Designing a nanobody against an Alistipes DUF1573 domain-containing protein

The target, a DUF1573 domain-containing protein from Alistipes: MHGSTDTLRFGRLGSGEIAVLRFQLENTSAKPLVILSTQRSCGCISLDHDAQPLAPGQARTLEMTFDSRGEYGWQLKRMDLILSGARKPLRIFVEADIE

The starting nanobody binder, numbered sequentially along its chain: EVQLLESGGGEVQPGGSLRLSCAASGFTFDDSFLSWYRQAPGKQREWVSTIAPNDIPRYAESVKGRFTISRDNAKNTLYLQMSSLRAEDTAVYYCATAKDPSSLERPEAYDYWGQGTLVTVKP

Co-folded model of the target and the binder:
């Protein structure tokens, strides 16, 4: 298994704050890796990606955005990345504490 | 049909311990948020602890360091190990679950609830 940690932690956010975290996706396979699509548990998170293949051994910085409008307290959302050549999605949890 | 059934409640002396169980069926247990709540007489239902699908637990400040939430995905069972019990822990304890709760600490975010098990800590 590879790519990133399973949880991106935004920490404490004020309600209405829009925050961005950057993380790296690494292709540890022998074939080009493409993000085919994403599935998310909440419209409050989004991932900026394109369809450009990631060569074997290479890494790409991605941006996860959390929009905290209308959210309060402990939040844990999930983002599934559908990857070329993978049988299971890469699951990323997104955590924040909204005050 | 989703079912949640709590057990393990009872009477205990101050400083004692109890382990609560919540047997679950009818949903994808290992991919759900699972929580314990409690309700003392005359009070609103209070969040106690949640365990996320990635197994990260969170606790209310009033129980942190005394209670441990855990789950056994092979048995579809949620646990709450309670220790150093105090009179203020006396309550009916409920388990609850949601697939993607809007807020993990708010009871309105949970789709299904058990019937509860009574814990009494003697004065």
């Amino acid at each position: 298994m590879h790519g990133s940690t399973d949880t991106l932690r935004f920490g404490r956010l004020g309600s209405g704050e829009i925050a961005v975290l950057r993380f790296q996706l690494e292709n540890t396979s022998a074939k080009p890796l493409v993000i085919l699509s994403t599935q998310r548990s909440c419209g409050c998170i989004s991932l900026d990606h394109d369809a450009q293949p990631l060569a074997p051994g290479q890494a790409r910085t991605l941006e996860m955005t959390f929009d905290s409008r209308g959210e309060y307290g402990w939040q844990l959302k999930r983002m599934d990345l559908i990857l070329s050549g993978a049988r299971k999605p890469l699951r990323i949890f997104v955590e924040a504490d909204i005050e | 049909e989703v079912q949640l059934l709590e057990s393990g409640g009872g009477e205990v002396q101050p400083g004692g311990s109890l382990r609560l169980s919540c047997a679950a069926s009818g949903f994808t247990f290992d991919d759900s948020f699972l929580s314990w709540y409690r309700q003392a007489p005359g009070k609103q239902r209070e969040w106690v602890s949640t365990i996320a699908p990635n197994d990260i637990p969170r606790y209310a400040e009033s129980v942190k360091g005394r209670f441990t939430i855990s789950r056994d995905n092979a048995k579809n069972t949620l646990y709450l190990q309670m220790s150093s019990l105090r009179a203020e822990d006396t309550a009916v304890y409920y388990c609850a679950t949601a697939k993607d709760p809007s807020s993990l600490e708010r009871p309105e975010a949970y789709d299904y609830w058990g019937q509860g098990t009574l814990v009494t800590v003697k004065p």

All structures and binding changes here are computed predictions of each variant's interface, not measurements.

1. The binder substitution T50→Y replaces a CDR2 threonine that rests against target W74. With it, the binder is predicted to rank far below the starting design, which remains the template, the best design so far. The variant cannot be placed reliably on the target, perhaps because tyrosine is too large to fit beside W74.

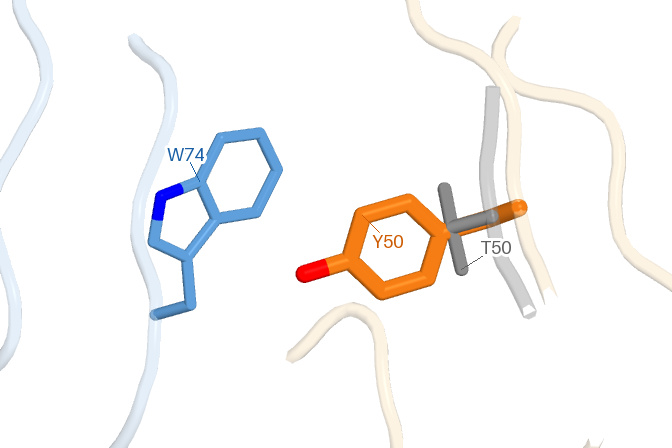
T50→Y, with the old side chain in gray, the new one in orange and target W74 in blue. Throughout, dashed lines are the polar contacts of just the one model drawn; some don't hold up in repeat predictions, and the text doesn't count them.

2. D100→Q neutralizes a CDR3 aspartate that touches target S41 and forms a salt bridge with target R78. In the model, this appears to weaken binding, and the template stands. No dependable pose emerges, but glutamine cannot make the salt bridge, a plausible cause.

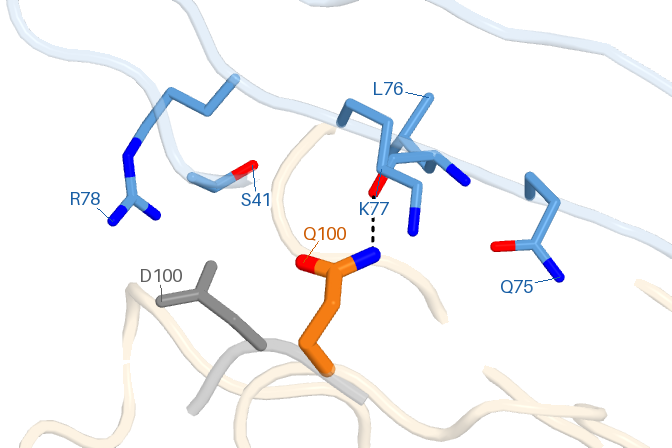
D100→Q near target S41, K77 and R78.

3. E105→F replaces a CDR3 glutamate lying against target W74. Compared with the template, predicted binding is judged far worse. The new contacts are uncertain; the site may need a polar group more than another ring.

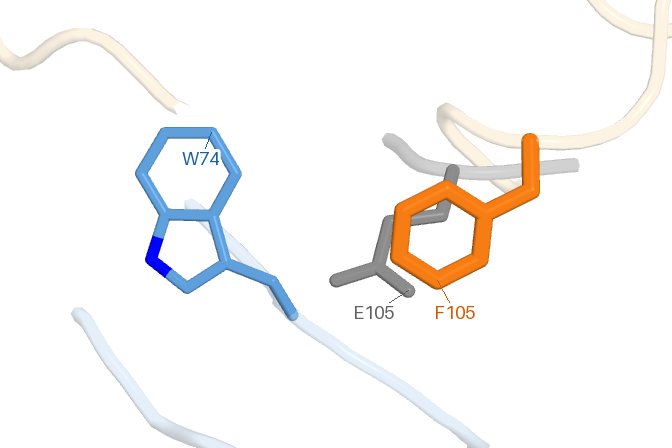
E105→F beside target W74.

4. R58→V removes a CDR2 arginine that lies along target W74 and pairs with target E95 and D97. The result is a predicted loss of affinity, with no reliable placement. Valine presumably lacks both the reach and the charge for these partners.

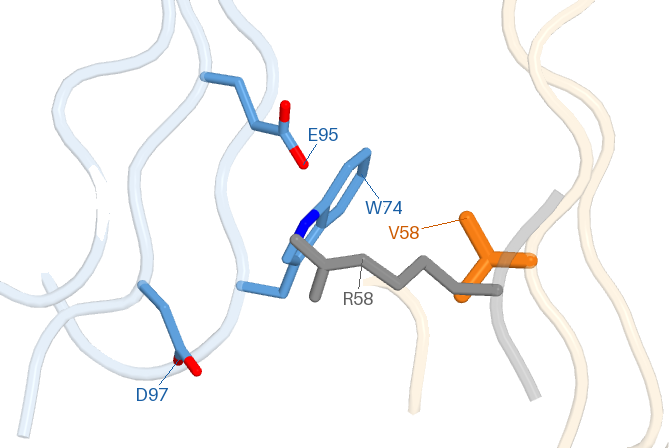
R58→V with target W74, E95 and D97.

5. E105→D shortens the glutamate against target W74 by one carbon. This variant is predicted to bind better and becomes the template. D105 still touches W74 and adds a hydrogen bond to its backbone, suggesting that the shorter side chain positions the acid better. Elsewhere, binder T50, R58 and L104 lose contact with target W74, D97 and Q75, respectively.

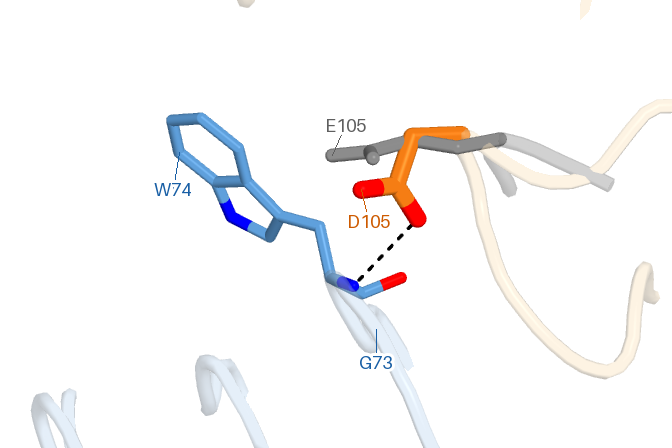
E105→D beside target G73 and W74.

6. This round combines K99→D/S103→W/L104→F in CDR3. K99 makes a backbone hydrogen bond to target R78 despite their like charges, S103 grazes target Y72, W74 and Q75, and L104 touches target W74 and L76 while bonding to W74 backbone to backbone. With all three, the binder is expected to rank far below the template. Its pose is unresolved. Two new rings may crowd the loop, but no single substitution can be blamed.

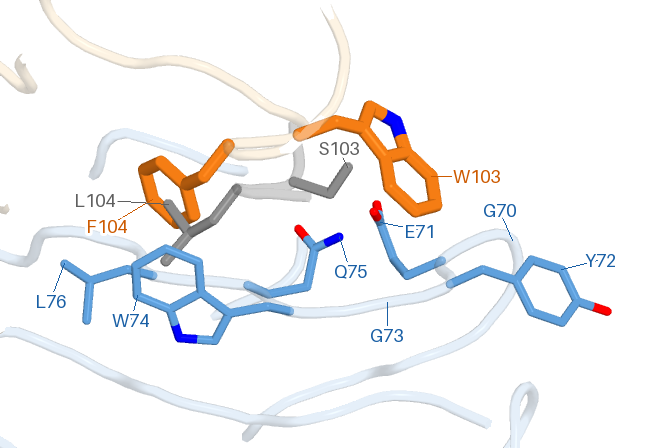
S103→W and L104→F along target G70 to L76.

7. F33→N replaces the CDR1 ring resting on target L76. Modelled binding appears about unchanged, and the template stays. N33 has no stable partner, and binder D31 and K99 lose their bonds to target R78. The three contacts lost in round 5 return, which may compensate.

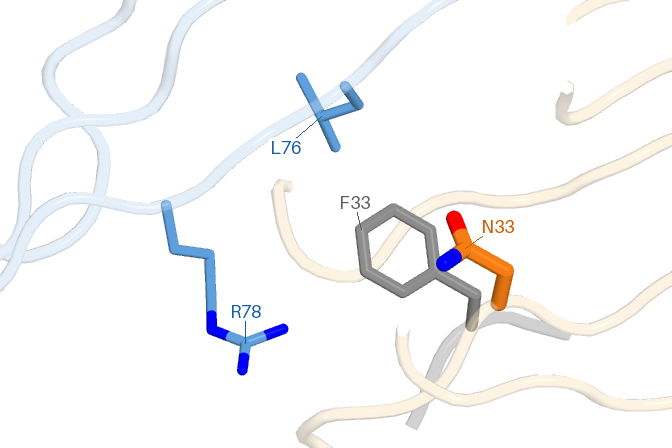
F33→N near target L76 and R78.

8. L104→A/P107→E/A109→S trims the leucine touching target W74 and L76 and changes two CDR3 residues with no lasting target contact. Predicted binding is judged better, and all three enter the template. A104 gives up L76 but keeps its packing and backbone bond with W74, while E107 and S109 stay off the interface. Binder T50 regains target W74, and binder R58 regains target D97. The loop may sit more comfortably, though the credit cannot be divided.

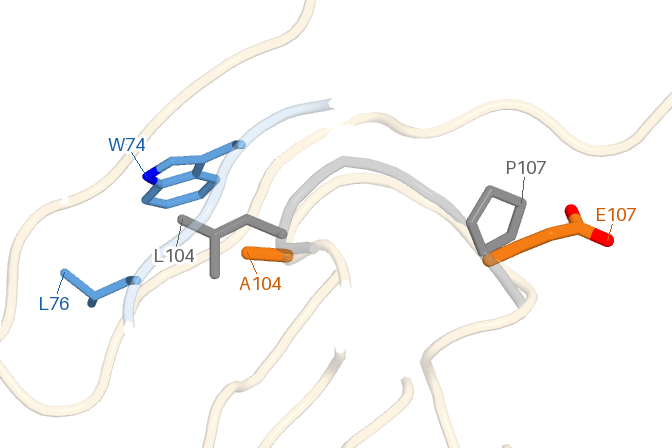
L104→A and P107→E with target W74 and L76.

9. D105→F replaces the aspartate that touches target W74 and bonds to its backbone. Predicted affinity falls sharply. The ring lies against target G73 and W74 without that bond, and binder S103 loses its hydrogen bond to target Q75. Packing here seems a poor exchange for polar contacts.

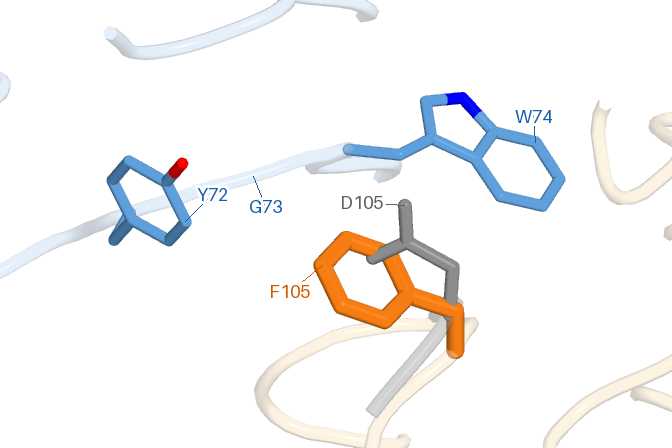
D105→F near target Y72, G73 and W74.

10. R58→V is tried on the current template, where the arginine again meets target W74, E95 and D97. The variant is dropped, as it is predicted to bind far worse. No trustworthy pose is found; as in round 4, removing the salt bridges and the long packing surface is the likely cost.

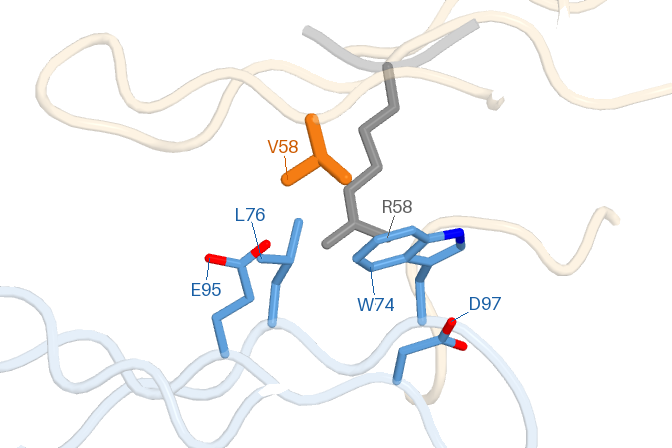
R58→V with target W74, L76, E95 and D97.

11. P57→T changes a CDR2 proline that has no stable target contact. With it, the binder is predicted to rank above the template and takes its place. T57 has no steady partner either, but its neighbor I56 now rests on target W74. Releasing proline's backbone constraint may let the loop settle closer.

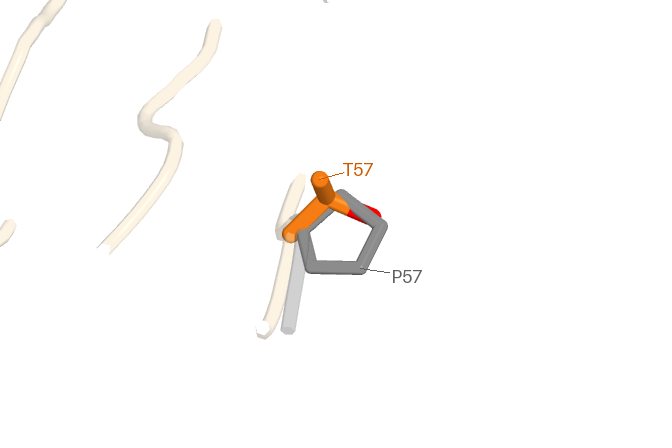
P57→T, with no target residue near enough to draw.

12. S102→Y enlarges a CDR3 serine whose backbone hydrogen-bonds to target Q75 and K77. In the model, binding appears worse. Those bonds persist, but binder I56 leaves target W74, so the ring may shift how the binder sits.

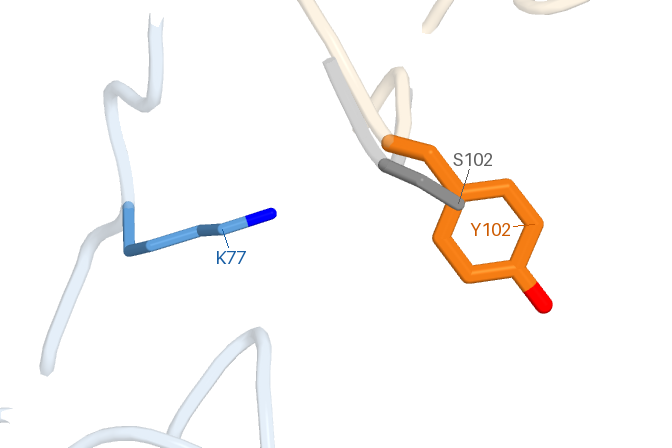
S102→Y beside target K77.

13. T50→I puts a larger, nonpolar side chain in place of the threonine against target W74. Computed binding is judged far worse than the template's. I50 still touches W74, so the contacts do not explain the drop. Together with round 1, it suggests limited room or a need for threonine's hydroxyl.

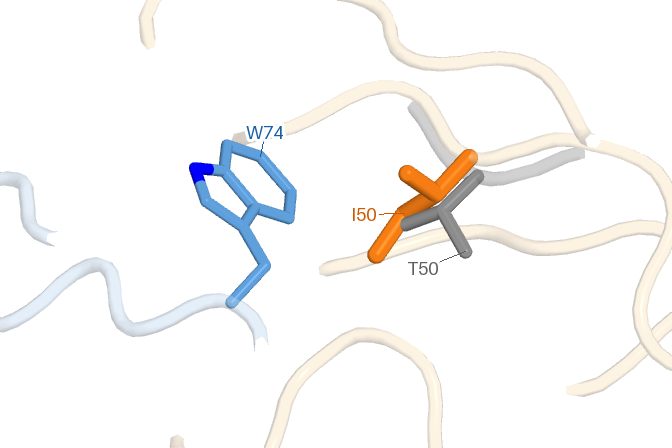
T50→I beside target W74.

14. S103→Y replaces a serine that now hydrogen-bonds to target Q75 and to the backbone of target Y72. A loss of affinity is predicted. Y103 merely leans on Q75, and binder S102 and A104 lose backbone bonds to target Q75 and W74, respectively. Binder I56 moves from W74 to target L76 and E95. The ring probably pushes CDR3 away from the target strand.

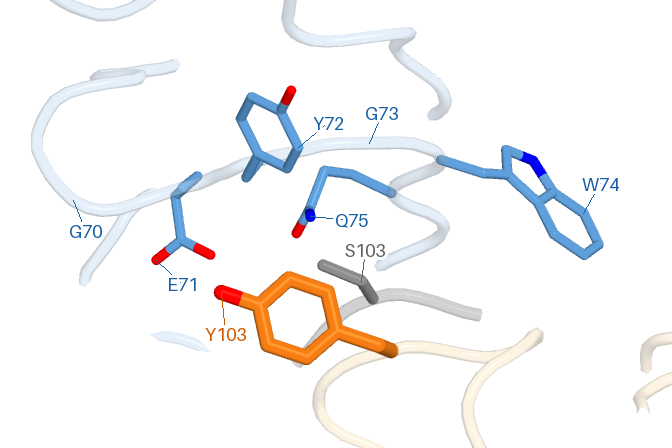
S103→Y along target G70 to Q75.

15. D55→W replaces a CDR2 aspartate with no regular target partner. The prediction shows no real gain or loss, so D55 stays. The tryptophan finds no steady contact either, although binder I56 also reaches target L76. This position probably tolerates bulk because it lies outside the interface.

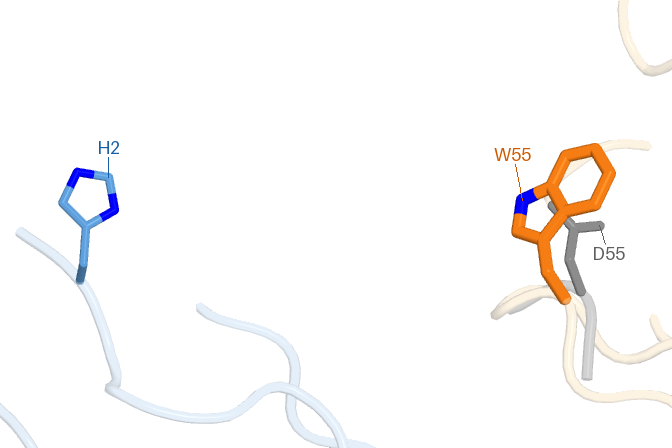
D55→W with target H2.

16. D105→Y exchanges the aspartate bonded to the backbone of target W74 for a ring bearing a hydroxyl. With it, the binder is predicted to rank far below the template. Y105 touches W74 without the hydrogen bond, and binder S103 again loses its bond to target Q75. A hydroxyl on a large ring apparently cannot stand in for the compact acid.

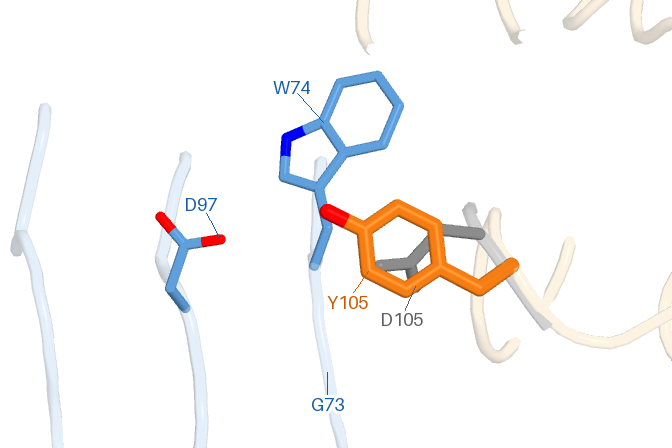
D105→Y near target G73, W74 and D97.

17. D31→Q neutralizes a CDR1 aspartate that forms salt bridges with target R78 and R91 and a backbone hydrogen bond to R78. Modelled binding appears weaker. Q31 only brushes R91, and binder K99 moves away from R78, losing its backbone bond. A negative charge probably helps hold the binder against these arginines.

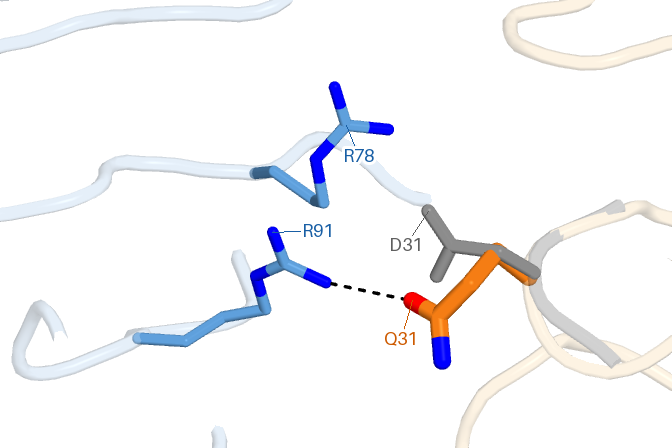
D31→Q with target R78 and R91.

18. F33→Y/A104→L/D105→E alters the ring on target L76 and reverts two residues that both touch target W74 and bond to its backbone. Predicted binding is judged about equivalent, and the template is retained. Y33 adds a hydrogen bond to the L76 backbone, and binder L104 and I56 gain packing on L76. However, E105 lacks the bond to W74, and binder I56, S103 and R106 lose interactions with target W74, Q75 and Y72, respectively. These gains and losses may cancel.

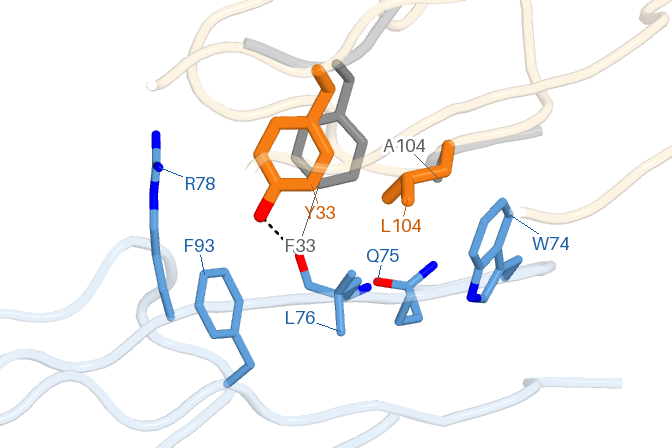
F33→Y and A104→L near target W74, L76 and R78.

The best design comes from round 11, carries P57→T/L104→A/E105→D/P107→E/A109→S, and is predicted to bind far better than the start, with moderate confidence in its interface: EVQLLESGGGEVQPGGSLRLSCAASGFTFDDSFLSWYRQAPGKQREWVSTIAPNDITRYAESVKGRFTISRDNAKNTLYLQMSSLRAEDTAVYYCATAKDPSSADREESYDYWGQGTLVTVKP

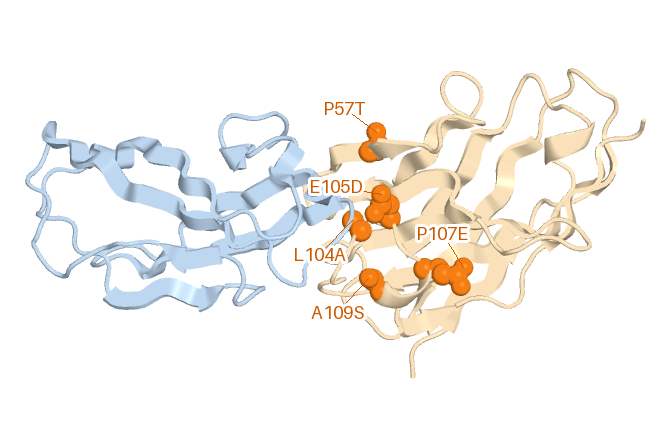
The final complex, with the target pale blue, the binder pale orange and side chains that differ from the start as orange spheres.

The predictions favor a binder that surrounds target W74 and lays CDR3 along the strand from W74 to R78. Binder positions 99, 102 and 104 supply backbone hydrogen bonds. Serine is preferred to tyrosine at 102 and 103, and alanine suffices at 104. At 105, aspartate outperforms glutamate, probably by bonding to the W74 backbone. In CDR2, threonine is favored at 50, and also at 57, where it may help I56 reach W74.

Around this center, the predictions favor complementary charges: binder D31 and D100 facing target R78, with D31 also meeting target R91, and binder R58 facing target E95 and D97. Binder positions 33 and 55 appear more tolerant. The substitutions to avoid are those that neutralize 31, 58 or 100, enlarge 50, or put aromatic rings at 102, 103 and especially 105.